Biochemist: The target is the quinol monooxygenase YgiN from Armatimonas. Its site mixes greasy side chains with charged ones, so how does a nanobody cover the first without stranding the second away from water?

Target sequence: MVIIEVTSTVHPDKRDAALEAMHVMGVETRKEPGCLHYRFYQDIDDPNTFFVYERWTDGAALDAHMKTPHMDAFRQVVPQAVVGQPIFARYDLEDK

Starting nanobody: QVQLQESGGGLVQPGGSLRLSCAASGFTIRNFDLRWYRQAPGEEREFVAFISMSSTTTNYADSVKGRFTISRDNGKNTLYLQMNSLKPEDTAVYFCVAEGSFLGPSWGQGTQVTVSS

The two are predicted to dock like this:
């Protein structure tokens, strides 16, 4: 099982576009066979900061996720909205 | 600032080997899909090799299959390309590329590989 956590902050002027892209990403990603959990959360102290918590069956499921059409659409919006460097954490559990 | 720096290029005879390195700074490659591209003079950039974020999937251009091996060392934050049985057709500037979910593609500056007698 693979756990991914990403914290990112977006430009206030681009937040609405980023939110829409994150919503669509969540809806489509939860349909993926290897997706055990995928949800965005907004920071209660900073409305421009978002956290995504992801659980995947294995590395192959995560790799497939990176190649989906909804990932391609996400990349057209969210990277352009991001301020600074996102904070990534990855945990590989009970396997390799 | 996100940066990629290639090294290890040079002049080599046909049949020889080189190992290219791509050192990343300002980000952790563990969370990125990584690729090598190459560009010969007057030509478009050509895909060479791919390694997935989890390192479980690799893909190669048909022209390099069996001769080139892509790998990564997440501990050293470095991507590699082992190039064996080099041919004059492999002469090009080689670029590394990193692409993530929240960051767009980042390109290195390139390293020259020349295969000639």
């Amino acid at each position: 099982m693979v756990i991914i956590e990403v914290t990112s902050t977006v430009h206030p002027d681009k937040r609405d576009a980023a939110l829409e892209a994150m919503h669509v990403m969540g809806v489509e990603t939860r349909k993926e066979p290897g997706c055990l959990h995928y949800r965005f959360y907004q920071d209660i102290d900073d409305p421009n900061t978002f956290f995504v918590y992801e659980r995947w069956t294995d590395g192959a499921a995560l790799d497939a996720h990176m190649k989906t059409p909804h990932m391609d659409a996400f990349r057209q919006v969210v990277p352009q909205a991001v301020v600074g460097q996102p904070i990534f954490a990855r945990y590989d559990l009970e396997d390799k | 600032q996100v940066q990629l720096q290639e090294s290890g290029g040079g002049l080599v005879q046909p049949g020889g080997s080189l190992r290219l390195s791509c050192a990343a700074s300002g980000f952790t490659i563990r969370n990125f899909d990584l690729r090598w591209y190459r560009q010969a003079p007057g030509e478009e950039r050509e895909f060479v090799a791919f390694i997935s974020m989890s390192s479980t999937t690799t893909n190669y251009a048909d022209s390099v299959k069996g001769r080139f091996t892509i790998s990564r060392d997440n501990g050293k934050n470095t991507l590699y390309l082992q190039m064996n049985s080099l041919k004059p057709e492999d002469t090009a500037v080689y670029f590394c590329v990193a692409e993530g979910s929240f960051l767009g593609p980042s390109w290195g500056q390139g390293t020259q590989v020349t295969v000639s007698s």

Structural biologist: The structures here are computed, so every effect on binding is a prediction, not a measurement. Numbering runs sequentially along each chain, without an antibody scheme. Initially, the binder's CDR1 lies by target F88 and R90, CDR2 meets the helix carrying D63, and CDR3 reaches a hydrophobic pocket. The best design so far is the template for each mutant.

Biochemist: What happens with R30G and N31D in CDR1, plus E99N in CDR3?

Structural biologist: The mutant ranks far lower and cannot be placed reliably. In the template, R30 pairs with target D92, N31 touches F88, and E99 forms a salt bridge with R75. Losing those charge pairs may matter, but the mutations cannot be separated.

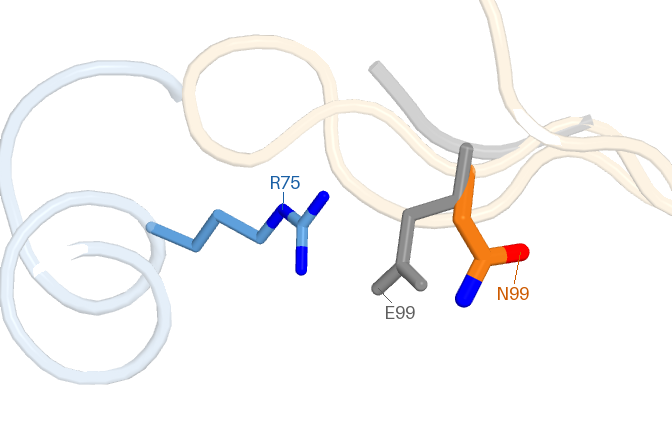
E99N near target R75, overlaid on the template's pose, with the old side chain gray, the new orange and target residues blue. Dashes in these pictures mark polar contacts in a single prediction; only those that persist from model to model count as bonds in the text.

Biochemist: And M53I in CDR2 with S101A in CDR3?

Structural biologist: That is predicted to bind more tightly, and becomes the template. I53 keeps methionine's contacts with target L62 and M66 and its backbone hydrogen bond to R90, while adding D63. A101 touches F74 as well as M71. Compact nonpolar groups plausibly suit these surfaces, though either mutation could be responsible.

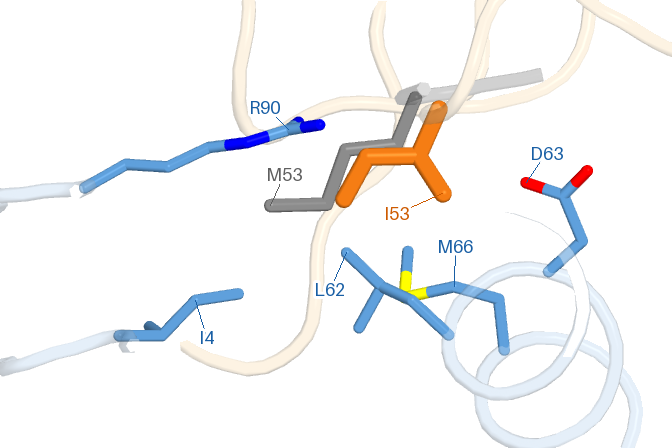
M53I beside target L62, D63, M66 and R90.

Biochemist: What about G104P, further along CDR3?

Structural biologist: The modelled interaction gets stronger, so it is carried forward. Glycine hardly reaches target P79, whereas proline rests against it, although binder F102 loses contact with P86. The ring probably adds nonpolar contact and may stiffen the loop.

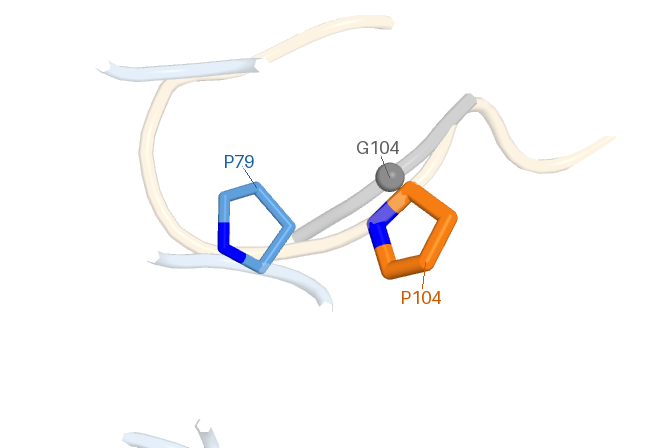
G104P beside target P79.

Biochemist: Suppose CDR3 takes E99W and F102E.

Structural biologist: That is predicted to diminish binding sharply, leaving no dependable pose. E99 can no longer pair with target R75, and a carboxylate replaces the ring nestled among V6, F40, V52, F74, V78 and F88. Burying charge there should be costly, though tryptophan may contribute too.

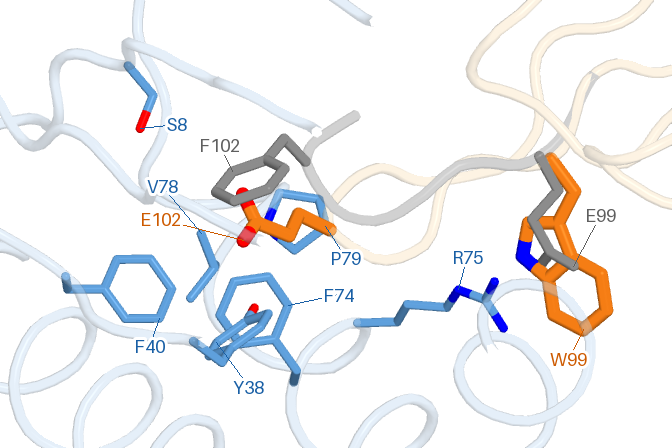
F102E and E99W overlaid on the template's pose, near target F40, F74, R75 and V78.

Biochemist: How do I53E, T56I and G100S fare?

Structural biologist: Together they rank much lower. E53 gains a salt bridge to target R90 but abandons L62 and M66. I56 trades a hydrogen bond to D63 for contact with G59, and S100 touches F88 instead of bonding to R75 through its backbone. The new charge pair apparently cannot cover the losses.

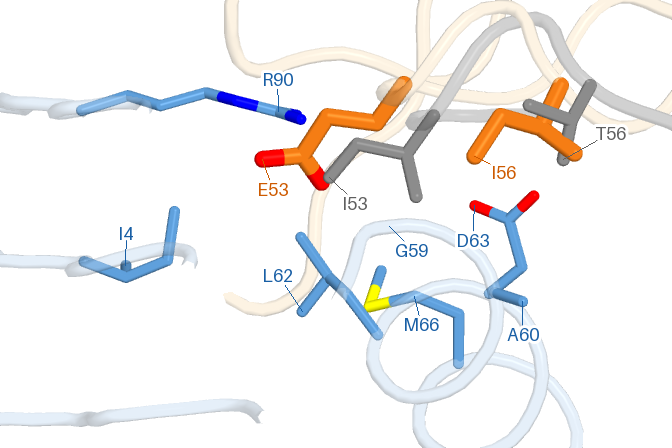
I53E and T56I near target G59, L62, D63, M66 and R90.

Biochemist: And F32Y in CDR1 with S52D in CDR2?

Structural biologist: The pair is predicted to be very harmful, and its placement is uncertain. In the template, F32 leans on target F88 and S52 hydrogen-bonds to D63. Aspartate would face another negative charge, a likely problem, though tyrosine's effect is not isolated.

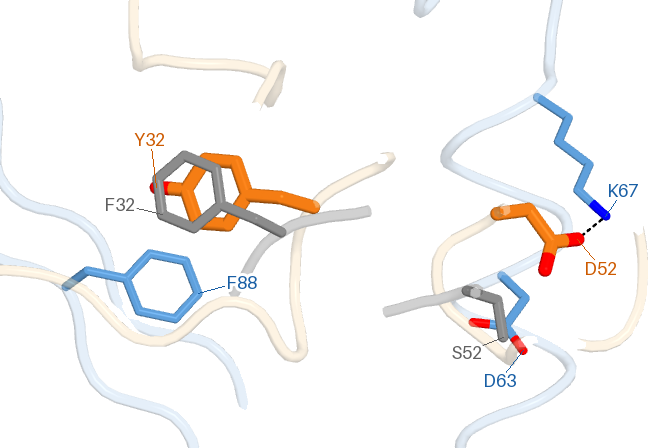
S52D and F32Y with target D63, K67 and F88.

Biochemist: What does S54G do alone?

Structural biologist: It is predicted to bind more weakly. The backbone still bonds to target D63, but the side-chain hydrogen bond and the contact with G59 disappear. That suggests the serine hydroxyl helps hold CDR2 against the helix.

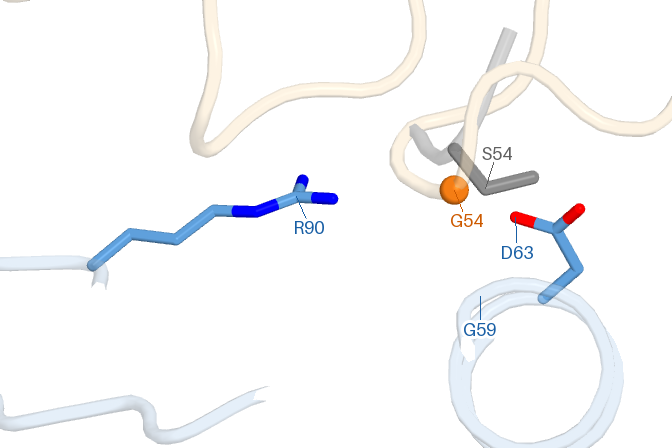
S54G beside target G59 and D63.

Biochemist: What if I53M restores methionine, alongside A101Y?

Structural biologist: The modelled interaction gets much weaker. M53 loses contact with target D63, while Y101 keeps M71 and F74, adds M66 and hydrogen-bonds to target E54. Binder F32 also leaves F88. The contacts don't readily explain so large a drop, though tyrosine's bulk may shift the loops.

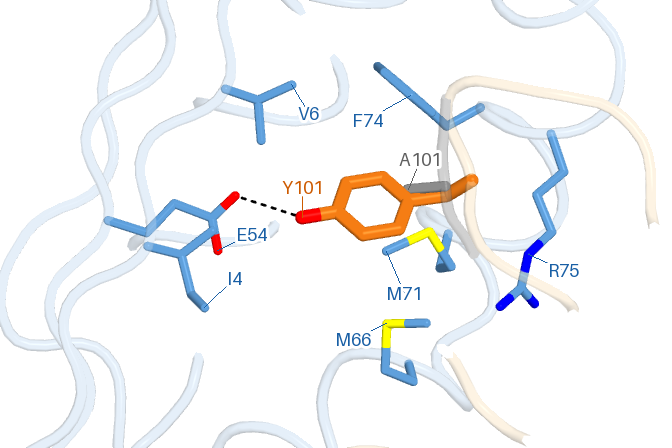
A101Y among target E54, M66, M71 and F74.

Biochemist: Take I53L, S54N and T56A, all in CDR2.

Structural biologist: This mutant ranks far lower, with no trustworthy arrangement. It removes the hydroxyls that S54 and T56 offer target D63 and reshapes the side chain against L62 and M66. Disrupted hydrogen bonding is plausible, but no single mutation can be blamed.

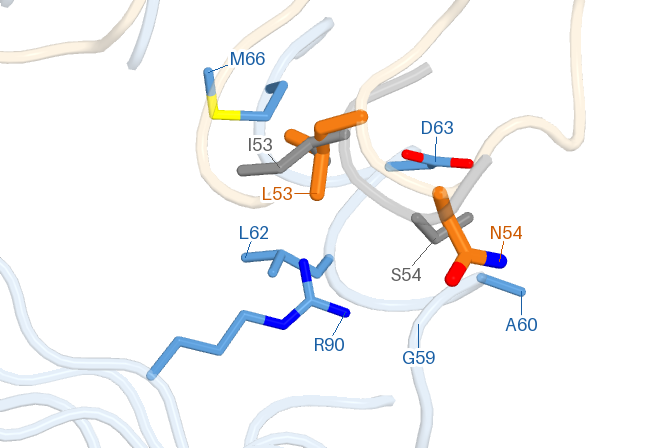
I53L and S54N near target G59, L62, D63 and M66.

Biochemist: How about G26K and R30S in CDR1, with T57E in CDR2?

Structural biologist: These are predicted to boost binding, and all enter the template. S30 keeps the backbone bond to target R90, giving up the D92 salt bridge but also arginine's positive charge beside R90. E57, where threonine made little contact, pairs with K67, although it lies near D63. K26, like glycine, only grazes Q85. Relieved repulsion could contribute, but the credit is unresolved.

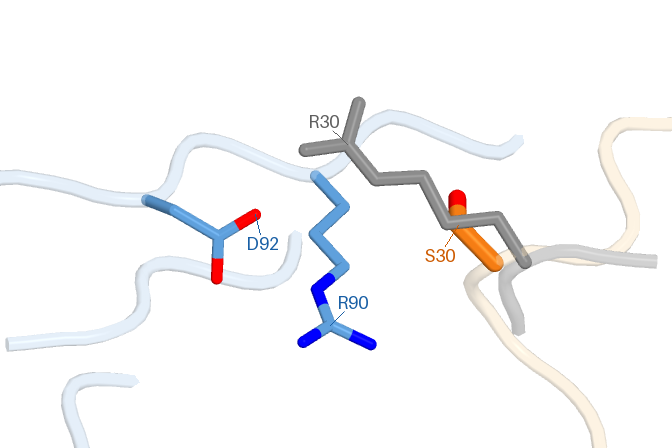
R30S near target R90 and D92.

Biochemist: And S52N with E99D?

Structural biologist: Predicted binding is far weaker, and the pose is unreliable. In the template, S52 bonds to target D63 and E99 lies along R75. Asparagine may be too large and aspartate too short, so even chemically similar replacements can upset the fit.

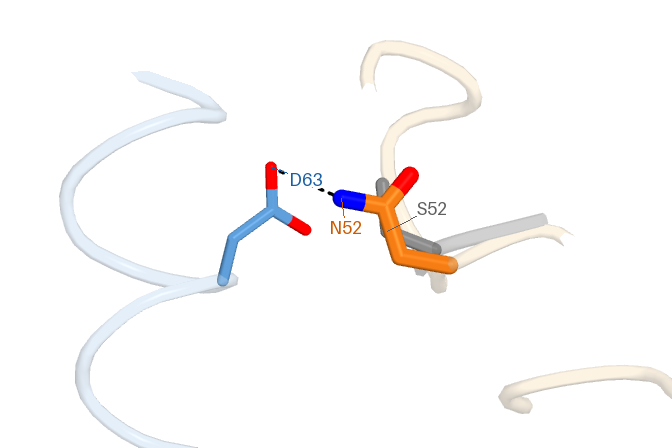
S52N beside target D63.

Biochemist: What comes of F102G?

Structural biologist: It is predicted to diminish binding greatly. Phenylalanine contacts target V6, F40, V52, F74 and V78, while glycine merely skims F74, P79 and V82. Binder A101 loses F74 too. This lone mutation points to the ring as a hydrophobic anchor.

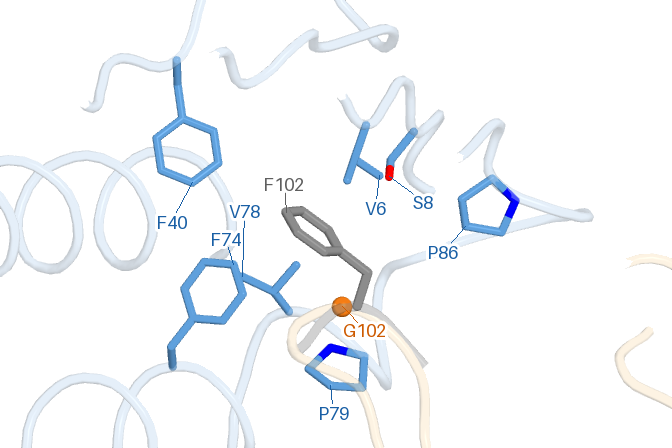
F102G among target V6, F40, F74 and V78.

Biochemist: And S52H by itself?

Structural biologist: It ranks far lower, and the complex cannot be modelled with confidence. Histidine can donate a hydrogen bond, but its ring probably cannot fit where serine meets target D63. Every mutant with a larger residue here fares badly, though only this one isolates the position.

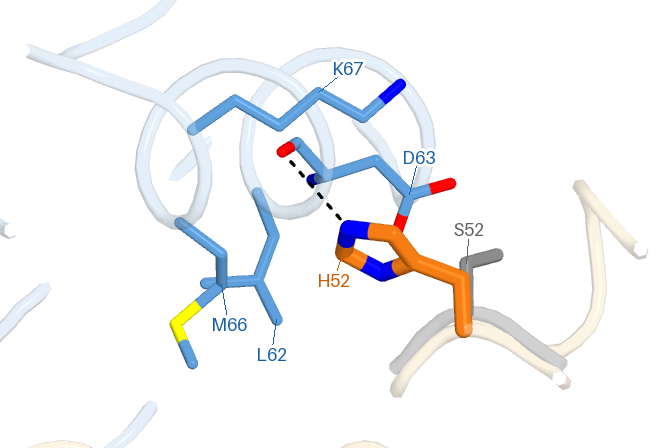
S52H near target L62, D63, M66 and K67.

Biochemist: What about N31W and D33M in CDR1?

Structural biologist: The modelled interaction gets weaker. W31 extends beyond target F88 to A89 and R90, and M33 touches M66 as aspartate does. However, binder F32 loses F88 and E99 loses R75, so the added bulk may displace useful contacts.

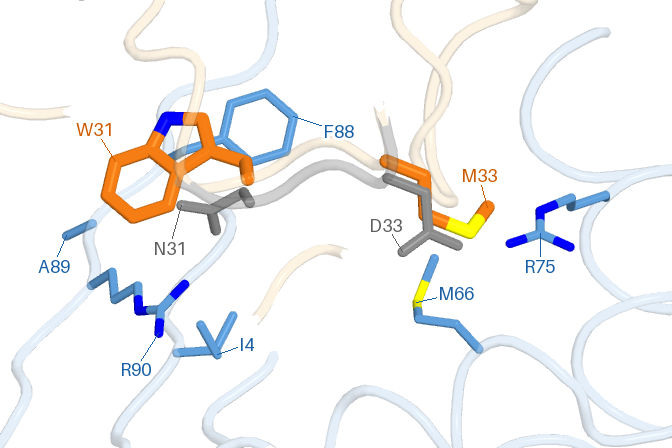
N31W and D33M near target M66, F88, A89 and R90.

Biochemist: Does E57Q change anything?

Structural biologist: It is predicted to be harmless, with no clear gain, so E57 stays. Glutamine loses both the salt bridge to target K67 and the like-charge pairing with D63. Those effects may cancel, or both may be small.

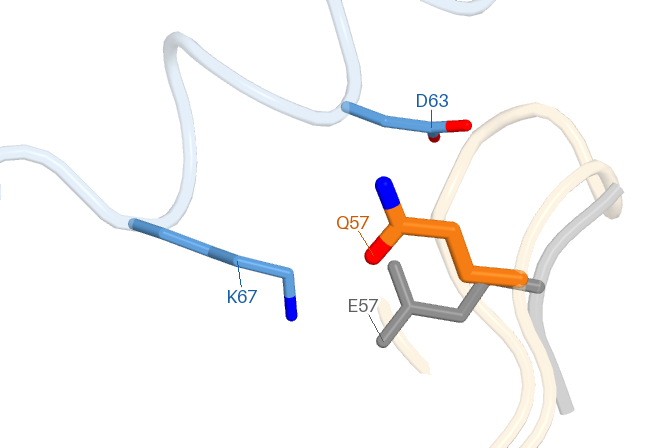
E57Q near target D63 and K67.

Biochemist: And S30A with N31L?

Structural biologist: That ranks about level, so the template stands. A30 keeps the backbone bond to target R90 and also touches that residue, while L31 adds I4 and R90 to its F88 contact. Extra contact brings no evident benefit, and the hydroxyl at binder position 30 looks dispensable.

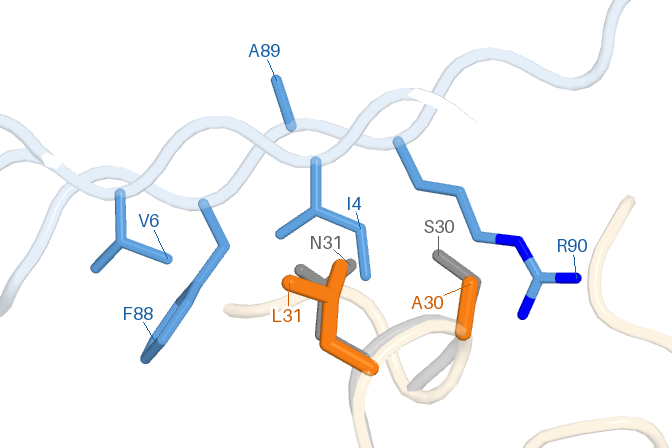
N31L and S30A near target I4, F88 and R90.

Biochemist: What do F27T, E57R and G100Y do together?

Structural biologist: They are predicted to be very harmful. T27, like phenylalanine, stays peripheral to target Q85 and F88. R57 touches D63 but puts positive charge near K67. Y100 reaches V6, M66 and F88, losing glycine's backbone bond to R75. G100S loses that bond too, so glycine may permit a useful loop shape, but neither substitution appears alone.

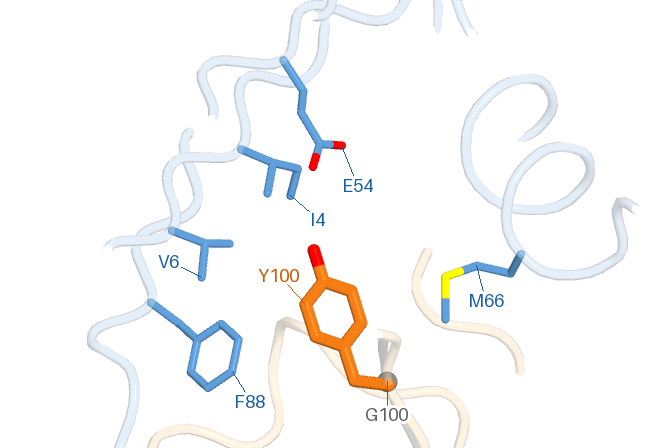
G100Y among target V6, M66 and F88.

Biochemist: Which design comes out best overall?

Structural biologist: The one carrying G26K, R30S, M53I, T57E, S101A and G104P. It ranks far higher than the start, with a confidently modelled interface.

Final nanobody: QVQLQESGGGLVQPGGSLRLSCAASKFTISNFDLRWYRQAPGEEREFVAFISISSTETNYADSVKGRFTISRDNGKNTLYLQMNSLKPEDTAVYFCVAEGAFLPPSWGQGTQVTVSS

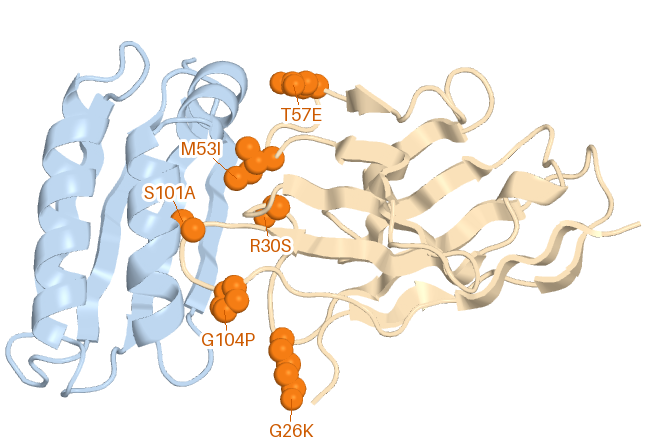
The final complex, with the target pale blue, the binder pale orange and side chains that differ from the start as orange spheres.

Biochemist: So what does this target want from a binder?

Structural biologist: The predictions favor an aromatic anchor at binder position 102, in the pocket of target V6, F40, V52, F74 and V78, and proline at 104 against P79. They also favor small hydroxyl side chains around target D63, most clearly binder S52 and S54, probably with T56. Evidence from combined mutations supports isoleucine at 53 against target L62 and M66, alanine at 101 against M71 and F74, and keeping G100 and E99 by R75. Near target R90, binder position 30 accepts serine or alanine, and 57 takes glutamate or glutamine by K67.

They argue against emptying or charging the pocket, enlarging binder position 52, or removing hydroxyls around target D63. Bulky additions at binder positions 31, 100 and 101 also look risky, since their new contacts come with weaker predicted binding.